Scientist: The target is a bacterial DUF370 domain-containing protein, with this sequence: MADFTVVGPGGSISAGRVVAIGRWDSAPVRREVRRARVEGKLIDLTYGHACRWVFFMDTGHVVLGTQLGQDGTIYAVVQ

The starting design is a 67-residue minibinder: SPEEREIRRLLKPLSAFVKGKAKEMGLDPATQTVRYEGGFLIVSSGADEIEYNAAYILRQYKKYVAQ

Predicted complex (target, then binder):
């Protein structure tokens, strides 16, 4: 299994801990993001840039990111 | 890898299993389709798409059938 790393100010994530990936513009995905925010389990790695990808973690946390690499590597835009 | 071969061998039950998870997230079960690509079980329903880590799904499925 390839390791996924979300690169951005303040953190990255391991591919082994990602259980699912959804697109931000999907209504079911946005619903789950709202739920995670209410539950205190949302991690926002977009740092003010447009969110494109949502990563669901094996801990129940939901991570917002801006980019998914072509080789399965997960990136966040860093400015 | 042995895990990749097992996922491919069990693709039918894993697809059914992952459809249940996608239903819990709100994807319409009547229109879901599943494909296996790049290490993911990808569930599509209309414009919505969720990519599930296939290794994770395999582990969850094994726990489910062992009960």

Where does it sit on the target?

Colleague: Along an exposed strand with helices nearby. All structures and outcomes here are computational estimates, with nothing measured. The binder's third strand pairs with the target strand, binder E51 and N53 making backbone hydrogen bonds to target I21 and V19. Binder M25, L27 and D48 meet the stretch from target S26 to E32.

Scientist: What does the first trial, E49L/Y56F, do?

Colleague: By the model, it makes binding far less likely. Binder E49, on the third strand, grazes target I21, G22 and R23, while Y56, in the second helix, rests on target V19. The variant has no reliable placement. Losing the charge near R23 or the tyrosine hydroxyl could matter. The start remains the parent, the design each trial builds on until a better one replaces it.

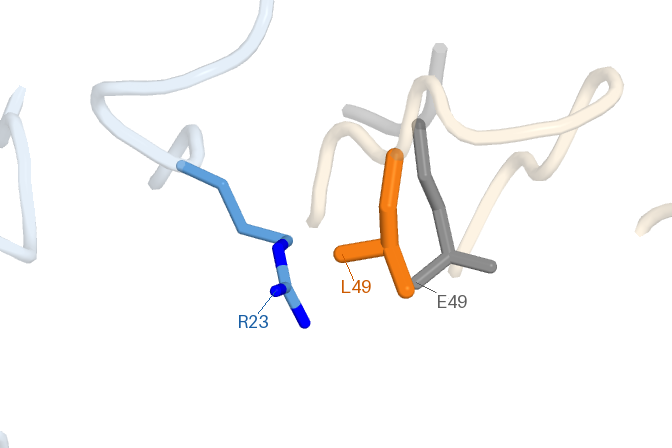
E49L beside target R23, with the old side chain gray, the new one orange and the target's residue blue. The close-ups each come from a single predicted structure, whose polar contacts are dashed; the text goes by what most predictions agree on, which may be fewer bonds.

Scientist: And F40L/D48Q?

Colleague: That pair is predicted to be much less likely to bind. Binder F40, on the second strand, covers target I21, and D48 hydrogen-bonds to target S26 while leaning on P28. No dependable arrangement emerges afterward. Leucine may cover too little, or glutamine may reach too far.

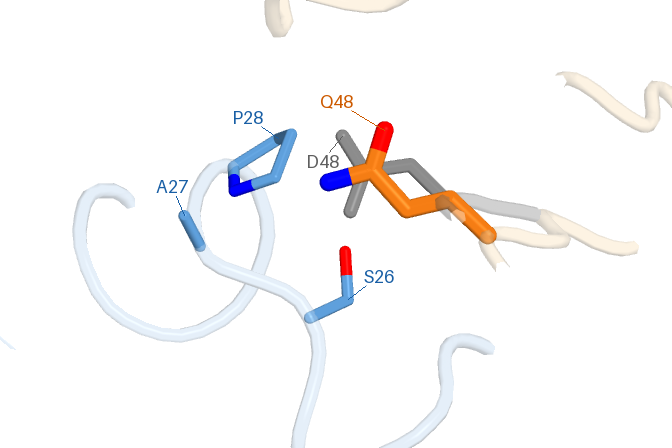
D48Q with target S26, A27 and P28.

Scientist: How about M25D/F40E?

Colleague: The modelled chance of binding falls sharply. Binder M25, in the first helix, lies against target E32 and F56, its backbone hydrogen-bonded to R31. The variant's position is uncertain, but both swaps put acids where hydrophobic side chains sat, and burying charge is probably costly.

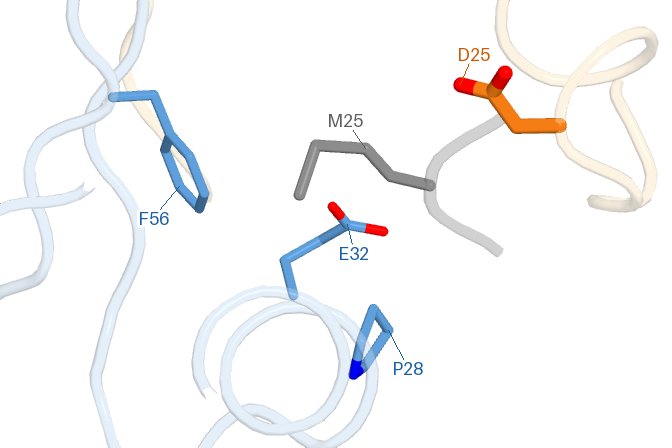
M25D laid onto the parent's pose, with target P28, E32 and F56.

Scientist: What comes of K21Y/S45A?

Colleague: This design is more likely to bind, by the model, and becomes the parent. Binder position 21 is in the first helix and 45 in the second strand. Neither keeps in contact with the target before or after, so the contacts don't explain the gain, and neither swap can take the credit alone.

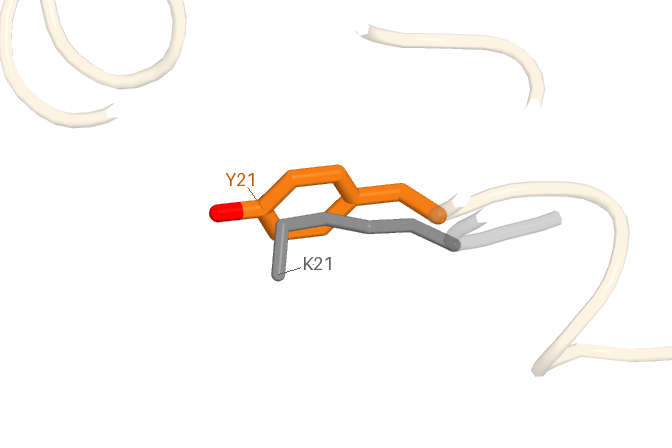
K21Y, with no target residue close enough to draw.

Scientist: What about Y56A on that parent?

Colleague: Binding becomes far less likely in the prediction. Alanine removes the binder ring that rests on target V19, and the complex no longer takes a clear shape. This single swap suggests that the bulk of Y56 supports the interface.

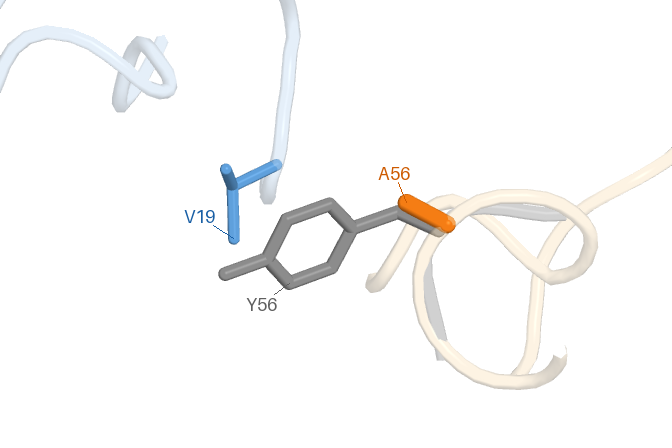
Y56A overlaid on the parent's pose, beside target V19.

Scientist: And L27A?

Colleague: The model rates it much less likely to bind. Binder L27 reaches from a loop to the nonpolar ring of target P28. With alanine, the binder cannot be placed reliably, plausibly because a methyl group is too short to cover the proline.

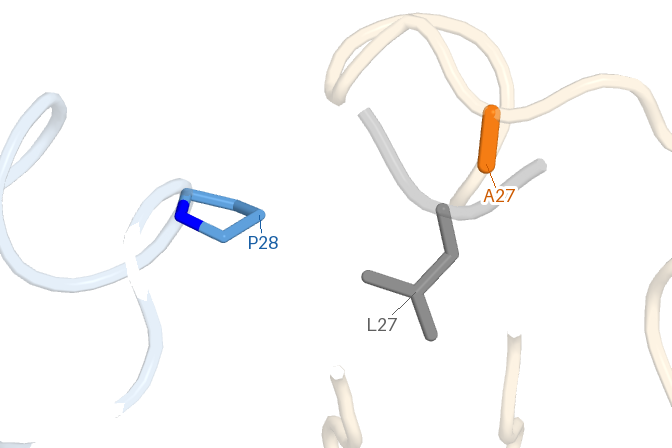
L27A beside target P28.

Scientist: How does I50V fare?

Colleague: Its predicted likelihood of binding is about the same, so the parent stays. Binder I50, on the third strand, brushes target A20, I21, G22 and V29. Valine keeps these light contacts except G22, and binder M25 loses its packing with target E32. A slightly smaller branched hydrophobic residue seems tolerated.

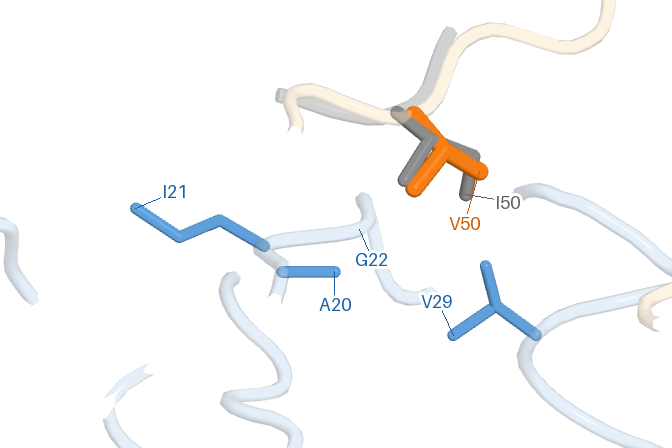
I50V with target A20, I21, G22 and V29.

Scientist: What happens with I50K/E51N?

Colleague: It is far less likely to bind, by the model. The parent has those light I50 contacts and the backbone bond from binder E51 to target I21, whereas the variant has no trustworthy placement. A charged lysine may suit the nonpolar surroundings poorly, and asparagine may weaken the strand.

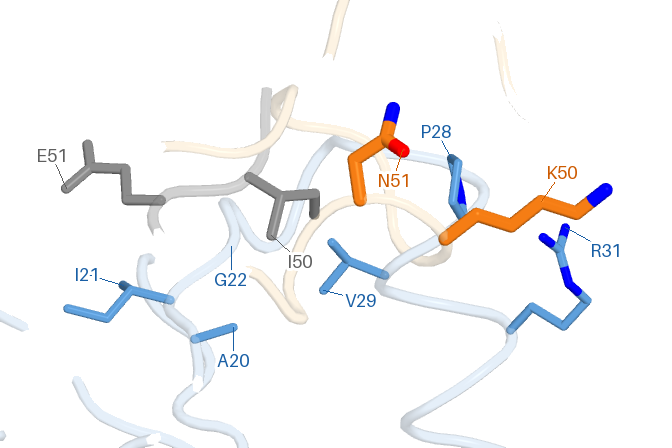
I50K/E51N laid onto the parent's pose, with target residues including A20, I21, G22 and V29.

Scientist: And Y52K/N53D, further along that strand?

Colleague: The computed likelihood of binding drops steeply. Binder Y52 sits against target A20, while N53 hydrogen-bonds to the backbones of target V18 and V19. The new contacts are uncertain. Lysine lacks the aromatic face, and aspartate lacks the amide that can donate a hydrogen bond, so either could be responsible.

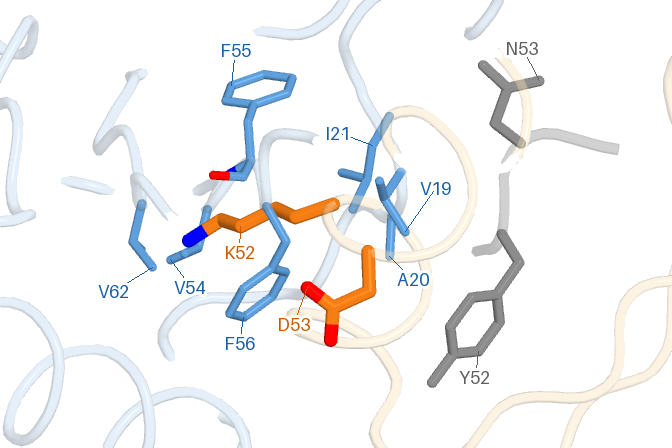
Y52K/N53D overlaid on the parent's pose, with target residues including V19, A20 and I21.

Scientist: What does L27D do?

Colleague: It leaves the design much less likely to bind in the model. The binder's leucine contact with target P28 gives way to an unresolved complex. Since alanine and aspartate both fare badly, the shared cause is probably the loss of leucine's nonpolar bulk.

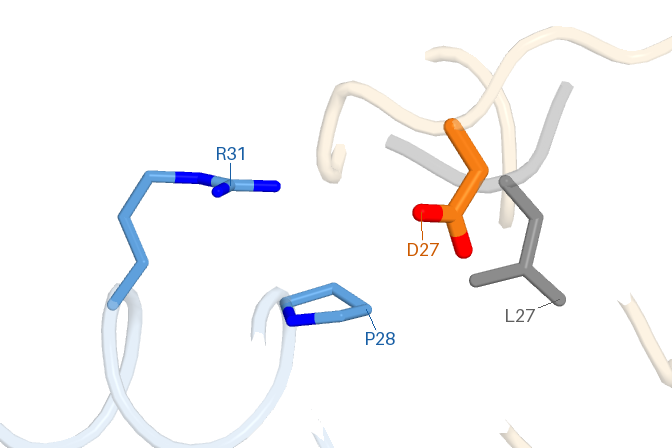
L27D with target P28 and R31.

Scientist: How about E51F?

Colleague: By the model, this is far more likely to bind, and it becomes the parent. Binder position 51 keeps its backbone bond to target I21, and the new ring also settles against I21 and I74. Phenylalanine appears to cover a hydrophobic patch, spanning the target's strand and a helix, that charged glutamate suits poorly.

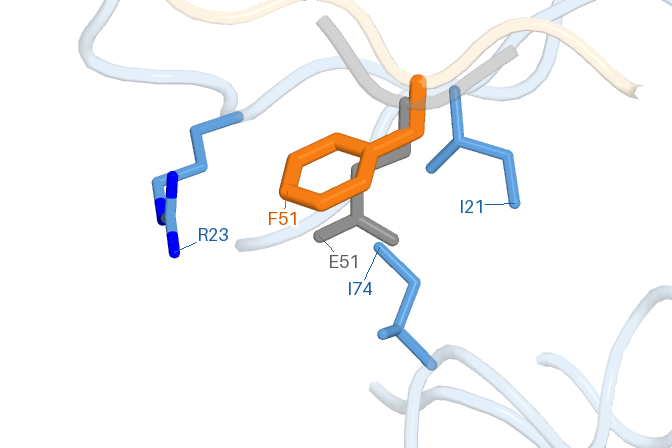
E51F with target I21, R23 and I74.

Scientist: And G38N?

Colleague: The predicted chance of binding is essentially unchanged, and the swap is not kept. With either residue, this binder loop position only skims target Y75, V78 and Q79, suggesting there is room for asparagine but little for it to gain.

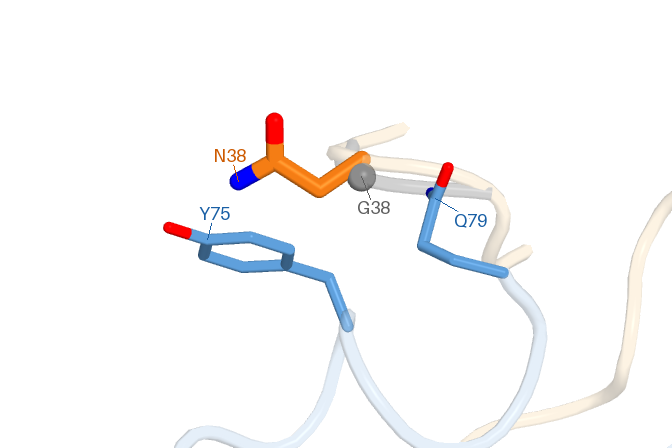
G38N near target Y75 and Q79.

Scientist: What comes of D48L/N53F?

Colleague: The model finds binding far less likely. In the parent, binder D48 hydrogen-bonds to target S26, and N53 to the V18 backbone while nestling against V19 and V78. Neither new side chain can form such hydrogen bonds, which may be why no convincing complex appears.

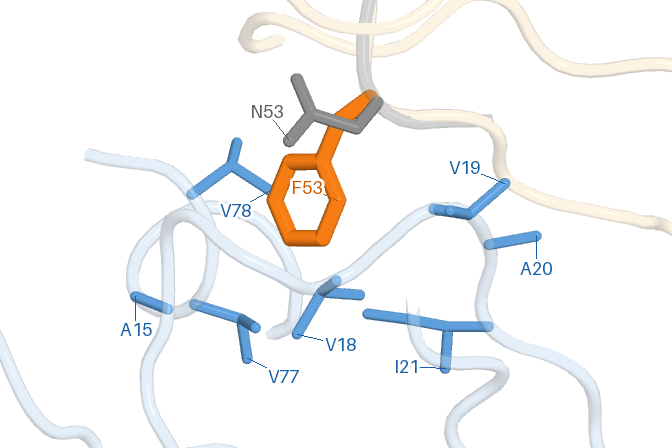
N53F laid onto the parent's pose, with target residues including V18, V19 and V78.

Scientist: How does M25Y/N53K fare?

Colleague: It too is predicted to be much less likely to bind. The variant's placement is unclear. A rigid tyrosine may not fit where binder M25 meets target E32 and F56, and lysine may be too long to copy the bond from N53 to target V18. The trial cannot separate the two.

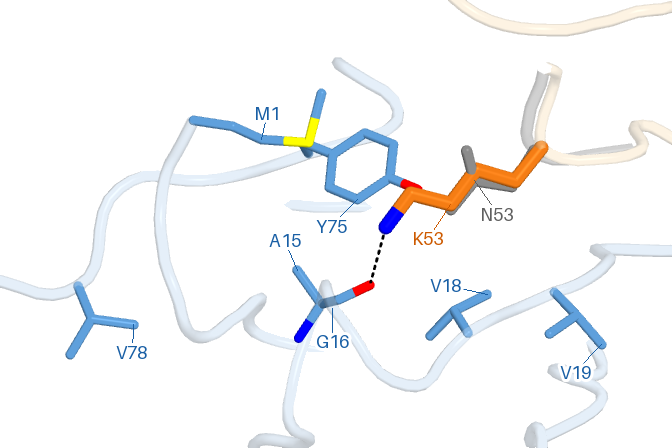
N53K with target residues including V18, V19, Y75 and V78.

Scientist: What about F51L/Y56L?

Colleague: Binding is far less likely, according to the model. Binder L51 keeps the backbone bond to target I21 and the contact with I74, but no longer packs against I21. Binder L56 still meets target V19. Leucine presumably covers less than an aromatic ring at one or both positions.

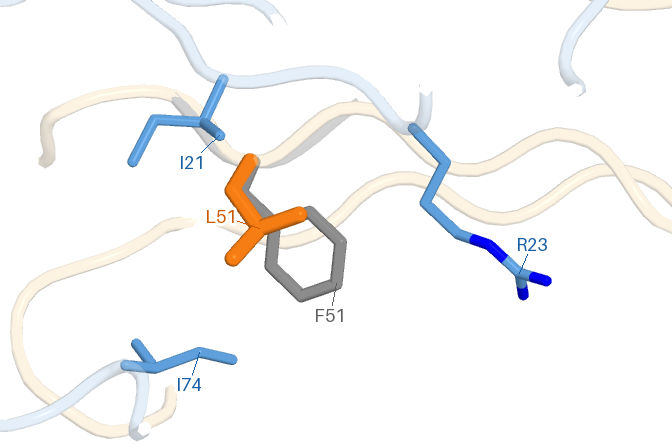
F51L with target I21, R23 and I74.

Scientist: And G38N/F51E?

Colleague: That design is less likely to bind, by the model. Binder N38 loses the loop position's faint target contacts, and E51 retains the backbone bond but gives up the packing with target I21 and I74. Since G38N alone changes little, the missing ring is the likelier cause.

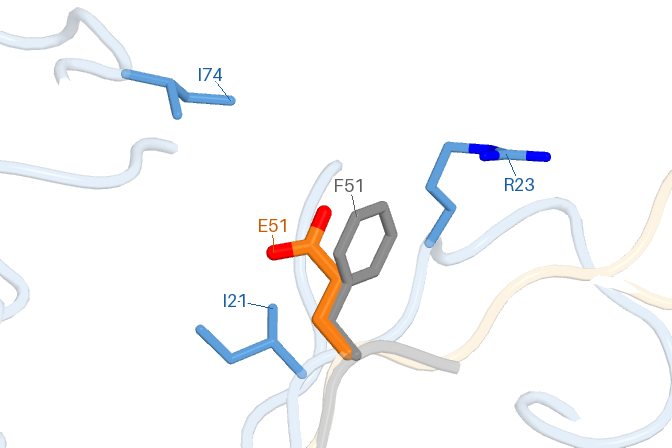
F51E with target I21, R23 and I74.

Scientist: What does D48Q/F51W do?

Colleague: It makes binding much less likely in the prediction. Binder W51 keeps phenylalanine's contacts and also reaches target L68, while Q48 stays against target P28 but loses the hydrogen bond to S26. That loss may be the cost, as every trial changing D48 fares badly, but all carry another swap, and tryptophan could also be too bulky.

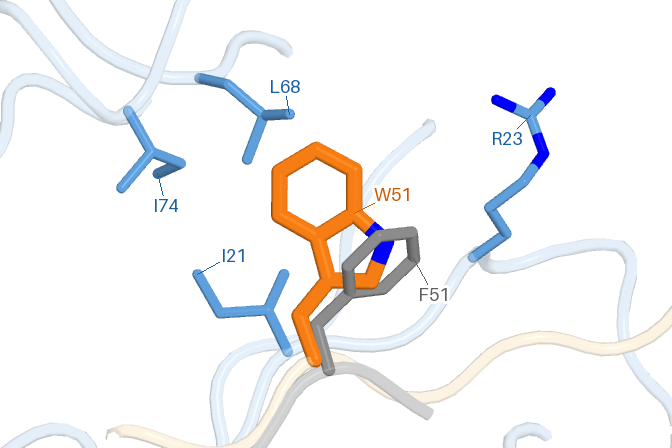
F51W with target I21, R23, L68 and I74.

Scientist: Which design is best overall?

Colleague: The one carrying K21Y/S45A/E51F, which has a confidently predicted interface and is far more likely to bind than the start, by the model. Its sequence is: SPEEREIRRLLKPLSAFVKGYAKEMGLDPATQTVRYEGGFLIVSAGADEIFYNAAYILRQYKKYVAQ

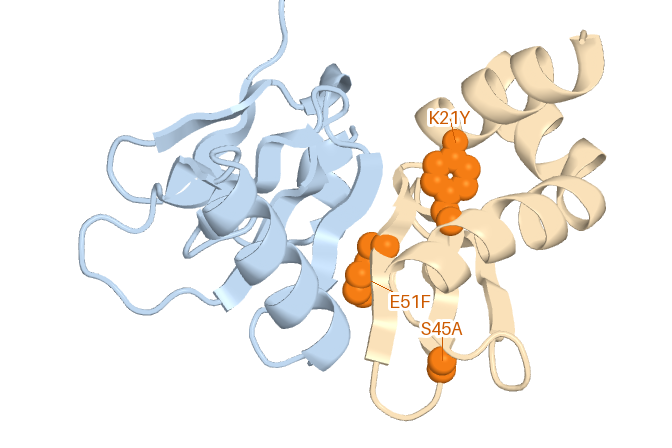
The final complex, with the target pale blue, the binder pale orange and the side chains changed by K21Y/S45A/E51F as orange spheres.

Scientist: So what does this target want from a binder?

Colleague: The predictions favor a strand paired with target V19 and I21 and surrounded by aromatic side chains. Single swaps give the clearest support to binder F51 over target I21 and I74, Y56 against target V19, and the nonpolar L27 against target P28.

They also favor keeping the binder's hydrogen-bonding D48 and N53, flexible M25, and aromatic F40 and Y52, although that evidence comes from paired swaps. In the best design, binder F40 spans target I21, I74, Y75 and V78, binder E37 hydrogen-bonds to target Y75, and binder E49 forms a salt bridge with target R23. Binder Y21 and A45 help as a pair, without steady target contact.

The changes to avoid, by the model, are putting charges on the hydrophobic patches, trimming the side chains that cover them, and replacing the short polar residues that anchor the paired strand.